# Designing a minibinder for PqqD

The target is coenzyme PQQ synthesis protein D (PqqD) from Eubacteriales.

Target sequence: MIRARDGFVMQKMLDEYMIIATGENADHFRKIIQTNETGAFYWGMIEKGTTFEKLIAVSMERYVDLDEPTARQDIGEFLESISPAIETIQ

Starting binder: MSVDLEALIRYADEEMLERFLELADLFELREEEGEDEVTITLRAKPGVPIERLKFAASVLIQVFIGENGEYVDVEVEKDDERREIIIRFRRR

In silico complex, binder last:
């Protein structure tokens, strides 16, 4: 299961999105993670807790021409880009 | 001023601070305090596209939230006519 760590929030910034640290994390994590509308869509699922396979399945429903190998690669890259703000729990 | 050099140093790393300071000559900064709201406005100087200010606005949001935690409801707008980015911080 993949979920957002406590103390990270997504903030809309005009046509872009930011993931920023809040609370106690703001003293240690002083960087901004930028993403786009697709990343914001995935973040909505990650906040509630999700799986890699569920992200793939939902992405293929949302984007008609997206095949599984491409979705798997794109979501993997996205998760790596936001890795400081997420955790994997078994 | 809610966002000053001390707050920038505390809540932005060196790279973000350096990039913010490089952009500082390109806009004017205004802060307005209301009863339940703080508004920070970045107005682009003549000839500067608003898009050049997005990073600076992002830094100000992060620093303000770090300094003032209780203002967690943030809205951002742009005004193309005035060439401004307007950030509103309200109590939740």
């Amino acid at each position: 299961m993949i979920r957002a760590r406590d103390g990270f929030v997504m903030q809309k910034m005009l046509d872009e999105y930011m993931i920023i640290a809040t609370g106690e994390n703001a003293d240690h994590f002083r960087k901004i993670i930028q993403t786009n509308e697709t990343g914001a869509f995935y973040w909505g699922m990650i906040e509630k807790g999700t799986t890699f396979e569920k992200l793939i399945a939902v992405s293929m429903e949302r984007y008609v021409d997206l095949d599984e190998p491409t979705a798997r690669q794109d979501i993997g890259e996205f998760l790596e880009s936001i890795s400081p703000a997420i955790e994997t729990i078994q | 001023m809610s966002v000053d050099l001390e707050a920038l140093i505390r809540y932005a790393d060196e790279e973000m601070l350096e990039r913010f300071l490089e952009l500082a000559d390109l806009f004017e900064l205004r802060e307005e305090e209301g009863e339940d709201e703080v508004t920070i406005t970045l107005r682009a100087k003549p000839g500067v596209p608003i898009e050049r200010l997005k990073f600076a606005a992002s830094v100000l949001i992060q620093v303000f939230i770090g300094e003032n935690g209780e203002y967690v409801d943030v809205e951002v707008e742009k005004d193309d006519e005035r060439r401004e980015i307007i950030i509103r911080f309200r109590r939740r």

Every structure and binding outcome here is computed rather than measured.

## Step 1

In the binder, Ala57 rests on target Met13, Ser58 on target Met18 and Gln62 on target Ile20 and Ile32, while Glu77 grazes target Leu14. How would you rate Ala57Arg/Ser58Ala/Gln62Ile/Glu77Tyr?

Very harmful, the prediction says. No reliable pose emerges, so contacts cannot tell us why.

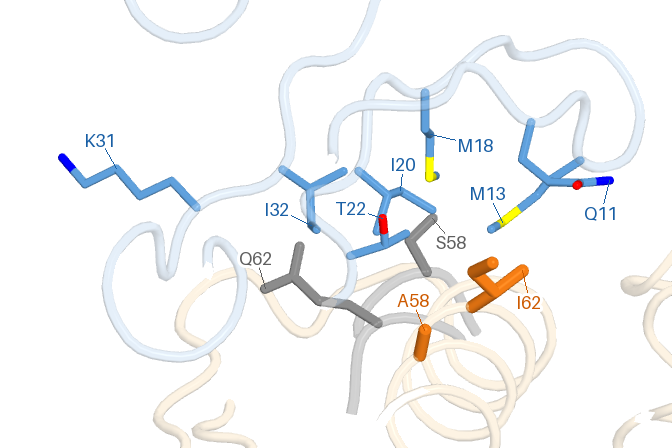
Gln62Ile and Ser58Ala (old side chains gray, new orange) near target Met18, Ile20 and Ile32 (blue). Each close-up shows one of several predicted models, with close polar atoms joined by dashes; only those that persist from model to model count as bonds in the text.

## Step 2

Binder Ala12 brushes target Arg30, and binder Lys78 lies against target Leu14. Does Ala12Lys/Lys78Arg make the starting binder stickier?

No, far less sticky, as modelled. Both replacements touch the same partners, but the binder's first helix loses contacts with target Ala26, Asp27 and Arg30. Perhaps lysine's charge or bulk is unwelcome beside that arginine.

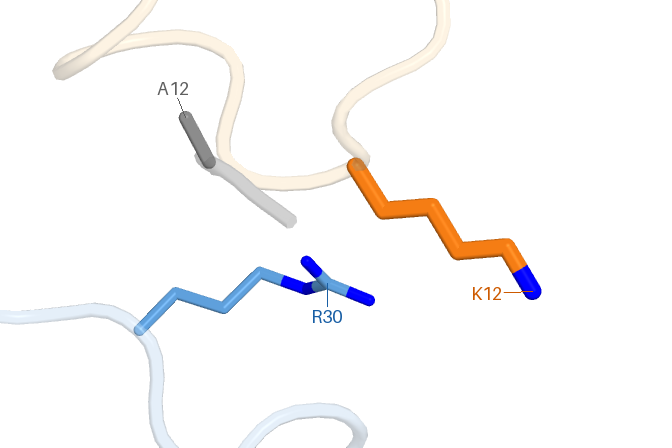
Ala12Lys near target Arg30, with the old binder laid onto the new pose.

## Step 3

Ser58, in the binder's third helix, touches target Met18. Does Ser58Lys help, hurt or do nothing?

It helps predicted binding, and this design becomes the parent. The lysine lies along target Met13 and Met18, forms a salt bridge with target Glu16 and hydrogen-bonds to target Gln34. Its hydrocarbon stem probably suits the methionines while its charged tip reaches their polar neighbors.

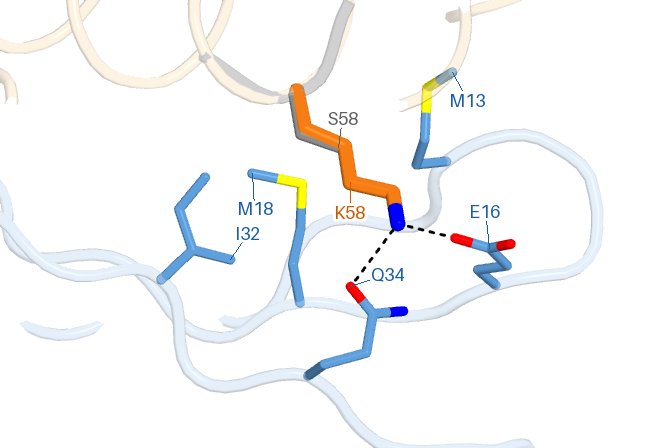
Ser58Lys among target Met13, Glu16, Met18 and Gln34.

## Step 4

Further along that helix, Gln62 contacts target Ile20 and Ile32 and hydrogen-bonds to the target's Arg30 backbone, while Gly66 skims target Ala26. Does Gln62Ala/Gly66Ser weaken or strengthen the association?

It is predicted to strengthen it, and both substitutions are kept. Ala62 gives up the hydrogen bond but still meets both isoleucines, and Ser66 bonds to the target's Ala21 backbone. Either an easier fit or the new bond could be responsible.

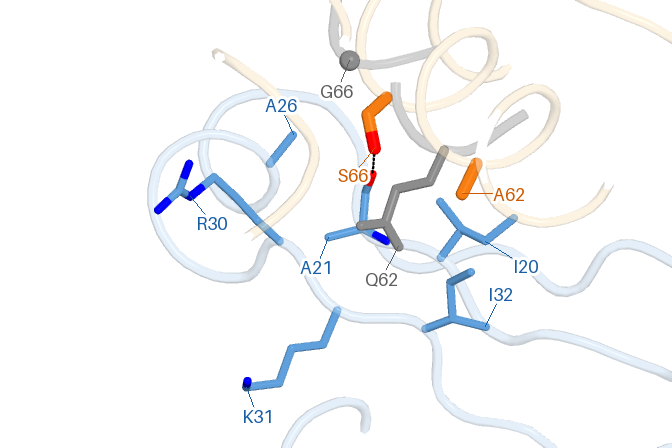
Gln62Ala/Gly66Ser beside target Ile20, Ala21 and Ile32.

## Step 5

Asp13, in a binder loop, pairs backbones with target Arg30 and forms a salt bridge with target Lys31. Binder Arg52 has no steady target partner. With Asp13Ser/Arg52Glu, does binding drop?

Yes, predicted binding drops. Ser13 keeps the backbone bond but loses the salt bridge, a plausible cost of removing the charge.

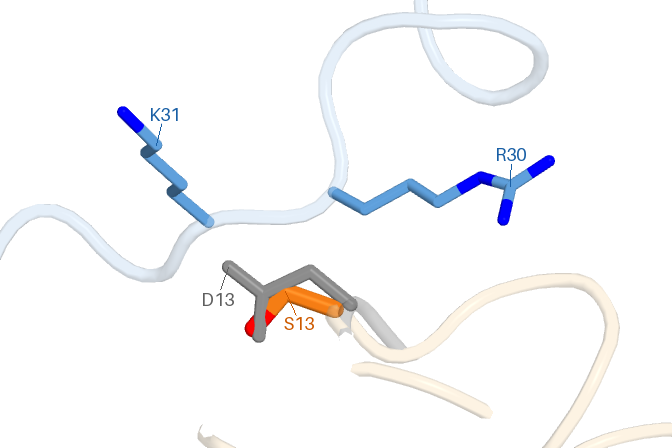
Asp13Ser beside target Arg30 and Lys31.

## Step 6

The parent's Ala62 sits against target Ile20 and Ile32, and its Lys78 against target Leu14. How does Ala62Tyr/Lys78Phe rate as a modification?

Very harmful, by prediction. Tyr62 adds contact with target Arg30 and Phe78 with target Met13, yet binder Asp13 loses its backbone bond. The tyrosine may crowd that loop away.

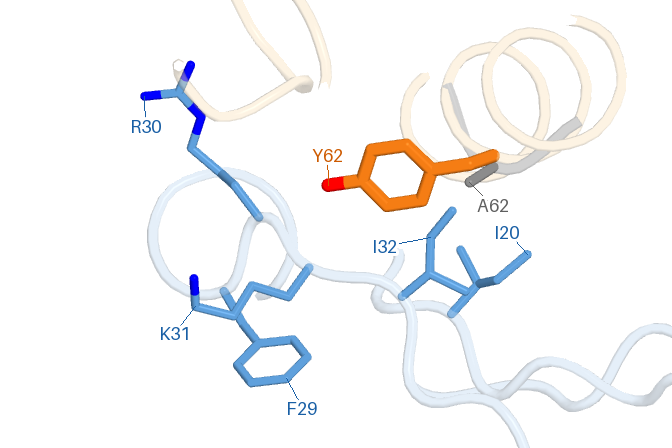
Ala62Tyr near target Ile20, Arg30 and Ile32.

## Step 7

Binder Asp4 makes no lasting target contact, whereas Asp13 holds target Arg30 and Lys31. Is the Asp4Ser/Asp13Ser variant stickier?

No, it is computed to be less sticky. Ser13 now only grazes target Arg30. Two setbacks sharing Asp13Ser suggest that the aspartate matters, though neither isolates it.

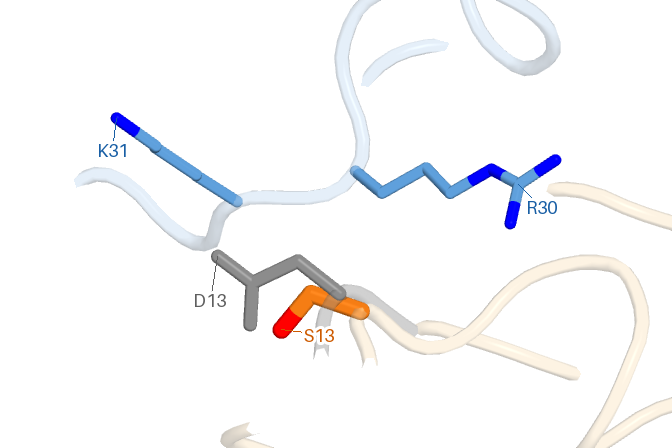
Asp13Ser with target Arg30 and Lys31.

## Step 8

Binder Lys58 pairs with target Glu16, and Ala57 skims target Met13. Binder Lys78 leans on target Leu14, which Glu77 brushes. Ala57Thr/Lys58Glu/Glu77Tyr/Lys78Ser: help, harm or neither?

It hurts predicted binding badly. Glu58 still meets target Met13 and Met18 but puts negative charge beside target Glu16, and Ser78 nearly lets go of target Leu14. Repulsion probably contributes, though the binder's first helix also loses contacts.

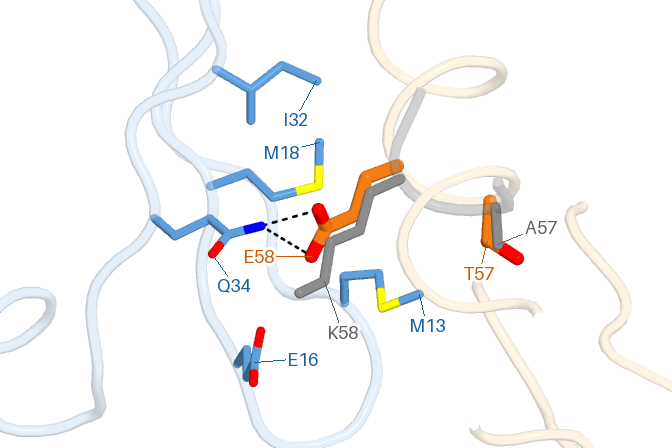
Lys58Glu and Ala57Thr near target Met13, Glu16 and Met18.

## Step 9

Binder Val76 rests on target Met13 and Leu14, while binder Ser2, Ile50 and Glu70 lack steady target contacts. Does Ser2Val/Ile50Val/Glu70Gly/Val76Ala loosen or tighten the association?

It tightens the modelled association, and all four substitutions enter the parent. Ala76 only brushes its partners and Gly70 skims target Thr22, while binder Lys54 settles on target Leu14 and binder Ile85 on target Met13. These shifts do not clearly explain the gain.

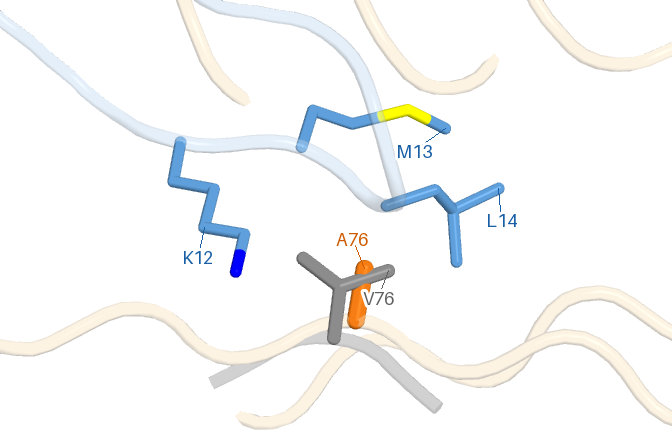
Val76Ala beside target Met13 and Leu14.

## Step 10

Binder Ile65 spans target Gln11 and Ile20, and Lys78 meets target Leu14. Judge Ile65Val/Lys78Leu: does binding fall?

Yes, it is expected to fall. Leu78 keeps its partner, but Val65 loses target Gln11, perhaps for lack of reach.

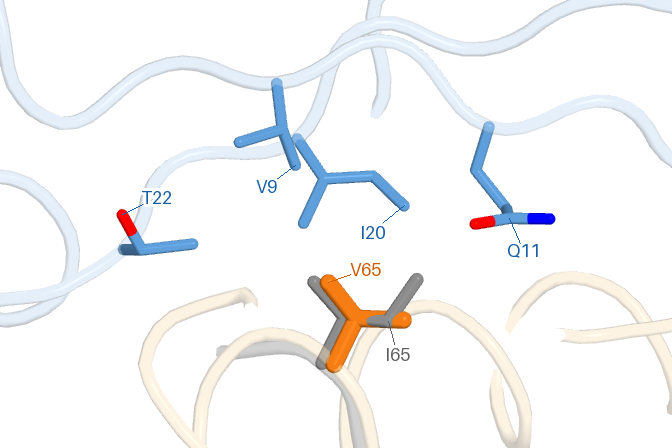
Ile65Val near target Gln11 and Ile20.

## Step 11

The parent's Ala12 now makes a backbone hydrogen bond to target Arg30, and its Ala62 touches target Ile20 and Ile32. What is your rating of Ala12Glu/Ala62Lys?

Very harmful, as computed. Lys62 bonds to the target's Arg30 backbone, but binder positions 9, 12 and 13 lose their bonds to that residue. Larger side chains may displace the loop.

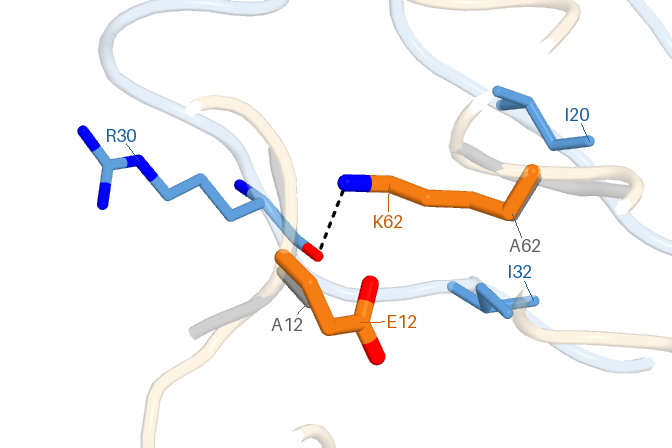
Ala12Glu/Ala62Lys near target Ile20, Arg30 and Ile32.

## Step 12

Ile85, on the binder's fourth strand, contacts target Met13. Does Ile85Leu make the binder stickier?

No, it is predicted to be about equally sticky, so the parent stays. Leu85 merely grazes target Leu14, but binder Lys54 and Ala76 pick up target Met13, possibly compensating.

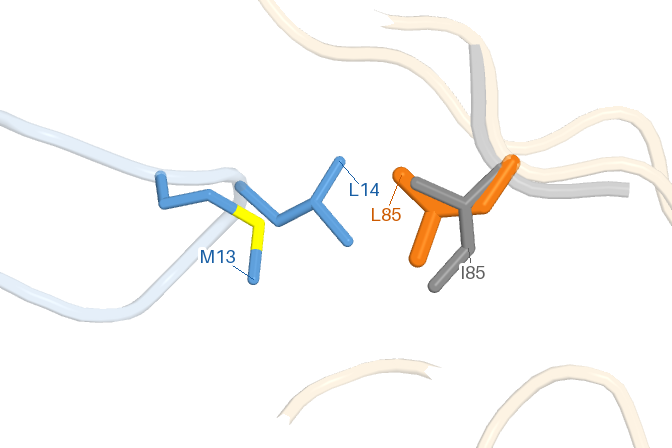
Ile85Leu beside target Met13 and Leu14.

## Step 13

Binder Asp13 engages target Arg30 and Lys31, and binder Ile65 covers target Gln11 and Ile20. Is Asp13Glu/Ile65Ser helpful, hurtful or neutral?

It hurts modelled binding severely. Glu13 touches both partners but makes no salt bridge. Ser65 hydrogen-bonds to target Gln11 and still meets Ile20, though it probably buries less nonpolar surface.

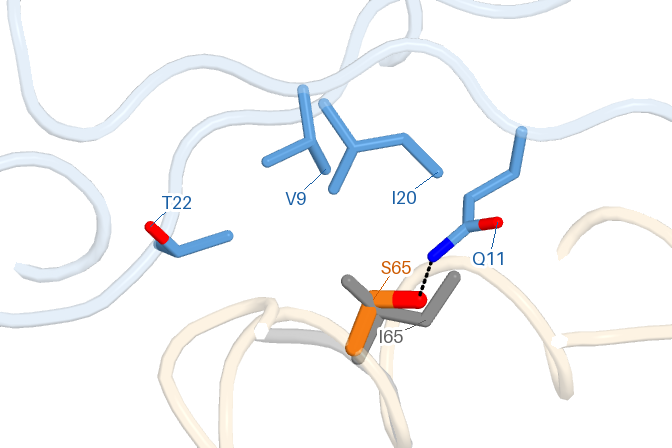
Ile65Ser near target Gln11 and Ile20.

## Step 14

Ile61, in the binder's third helix, lies across target Gln11, Met13 and Met18. Does Ile61Val weaken or strengthen the association?

Neither, to judge by the prediction, and Ile61 stays. Valine loses target Gln11 but retains both methionines, which may be what matters here.

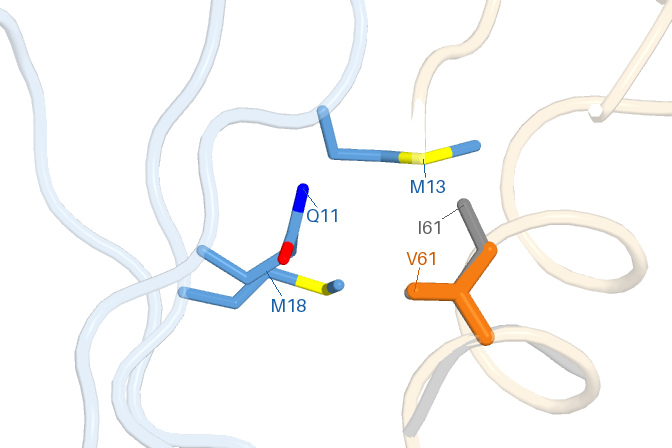
Ile61Val among target Gln11, Met13 and Met18.

## Step 15

Tyr11, in the binder's first helix, leans on target Ala26. Does binding drop with Tyr11Glu?

Yes, predicted binding drops steeply. Glu11 scarcely reaches target Ala26, binder Arg10 loses its salt bridge to target Asp27, and binder Ile9 and Ala12 lose their bonds to target Arg30. The ring probably steadies this whole segment.

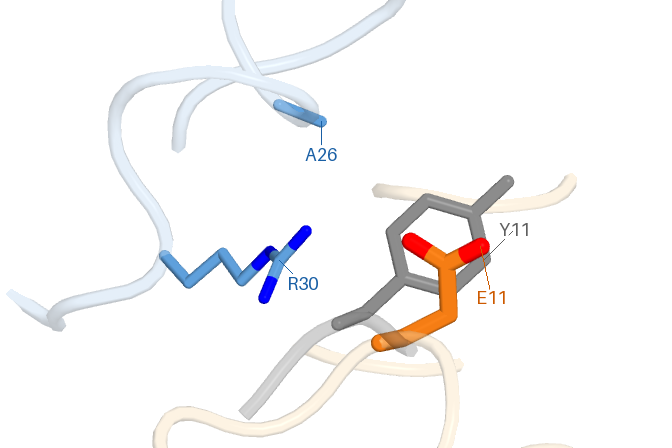
Tyr11Glu near target Ala26 and Arg30.

## Step 16

Binder Ala12 bonds to target Arg30, while Ile65 rests on target Gln11 and Ile20. How should we rate Ala12Leu/Ile65Ala?

Very harmful to expected binding. Both positions keep only glancing contacts, and binder Asp13 loses its salt bridge. Leucine may be too large for the loop, alanine too short for its patch, or both.

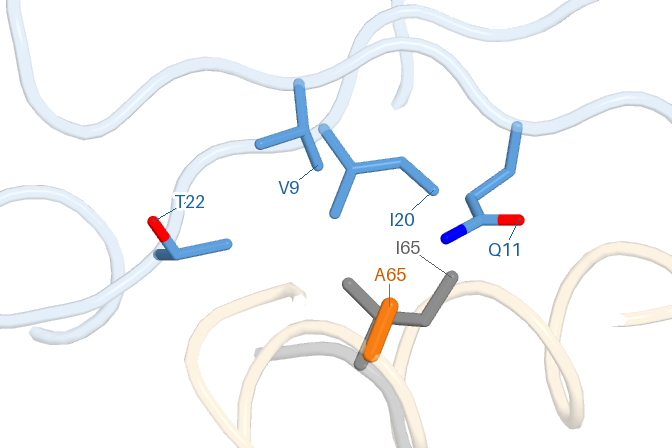
Ile65Ala near target Gln11, Ile20 and Thr22.

## Step 17

Binder Ile9 and Asp13 both make backbone bonds to target Arg30, and Asp13 also pairs with target Lys31. Does Ile9Ala/Asp13Glu give a stickier binder?

No, a far less sticky one, by prediction. Ala9 keeps its bond, but Glu13 loses both bond and salt bridge. Its extra carbon may misplace the charge.

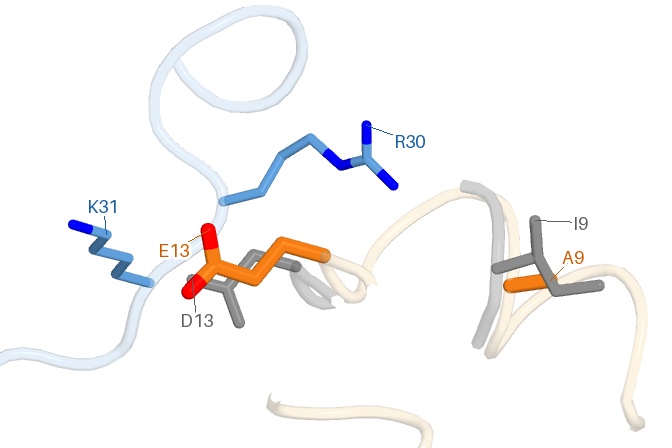
Ile9Ala/Asp13Glu beside target Arg30 and Lys31.

## Step 18

Binder Ala57 and Gly69 brush target Met13 and Thr22, respectively. Binder Ile61 covers target Gln11, Met13 and Met18, and binder Ala62 meets target Ile20 and Ile32. Does Ala57Ser/Ile61Val/Ala62Val/Gly69Asn help, hurt or change nothing?

It hurts computed binding greatly. Val62 adds target Met18 and Asn69 bonds to the target's Gly23 backbone, but binder Ala12 loses its bond. Ile61Val alone is about neutral, so suspicion falls on the others, possibly bulk at 62.

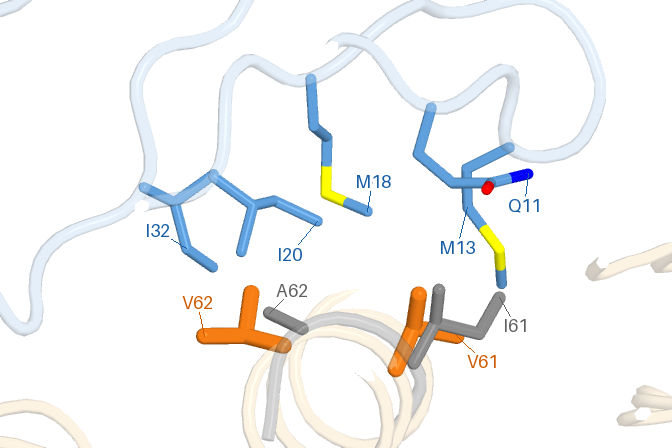
Ile61Val and Ala62Val near target Met13, Met18, Ile20 and Ile32.

## Step 19

Binder Asp13 grips target Arg30 and Lys31, and binder Gly70 skims target Thr22. Does Asp13Glu/Gly70Thr strengthen or weaken the association?

It weakens the predicted association sharply. Thr70 only brushes target Val9, while Glu13 touches its partners without backbone bond or salt bridge. Again, the same charge on a longer side chain seems insufficient.

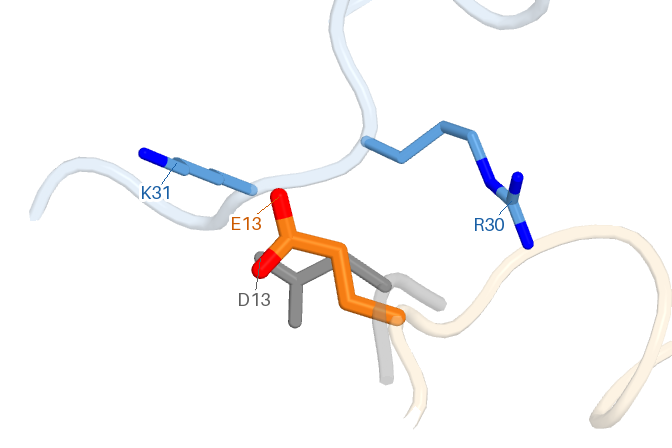
Asp13Glu beside target Arg30 and Lys31.

## What does this target want?

The best design comes from step 9 and carries Ser2Val/Ile50Val/Ser58Lys/Gln62Ala/Gly66Ser/Glu70Gly/Val76Ala. It is predicted to bind far better than the start, with a confidently modelled interface.

Final binder: MVVDLEALIRYADEEMLERFLELADLFELREEEGEDEVTITLRAKPGVPVERLKFAAKVLIAVFISENGGYVDVEAEKDDERREIIIRFRRR

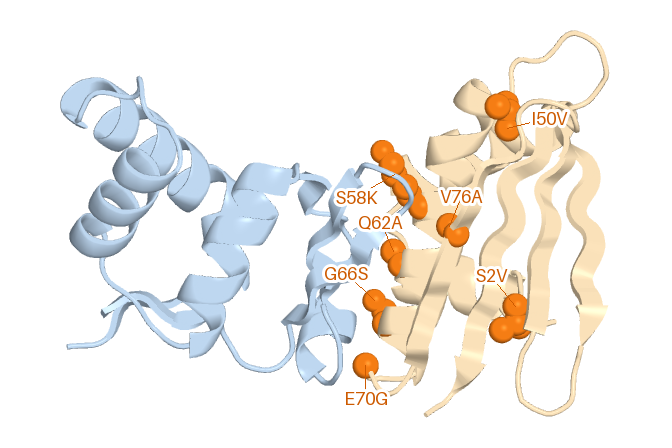
The final complex, with the target pale blue, the binder pale orange and side chains that differ from the start as orange spheres.

The predictions favor a third helix that covers the target's nonpolar Met13, Met18, Ile20 and Ile32 and offers lysines at binder positions 54 and 58 to the acidic target Asp15 and Glu16. Lys58 is the only gain traced to a single substitution. Along that helix they favor isoleucine or valine at 61, a small alanine at 62 together with a hydrogen-bonding serine at 66, and isoleucine at 65. From the binder's strands, Val74, Lys78 and Ile85 add contacts to target Gln11, Leu14 and Met13.

Against target Ala26, Asp27, Arg30 and Lys31, the predictions favor keeping the binder's positive Arg10, aromatic Tyr11, small Ala12 and short, acidic Asp13.

They argue directly against glutamate at binder position 11. From combined substitutions only, they also discourage bulk at 12 or 62, negative charge at 58, shorter side chains at 65, and replacing Asp13 or Lys78.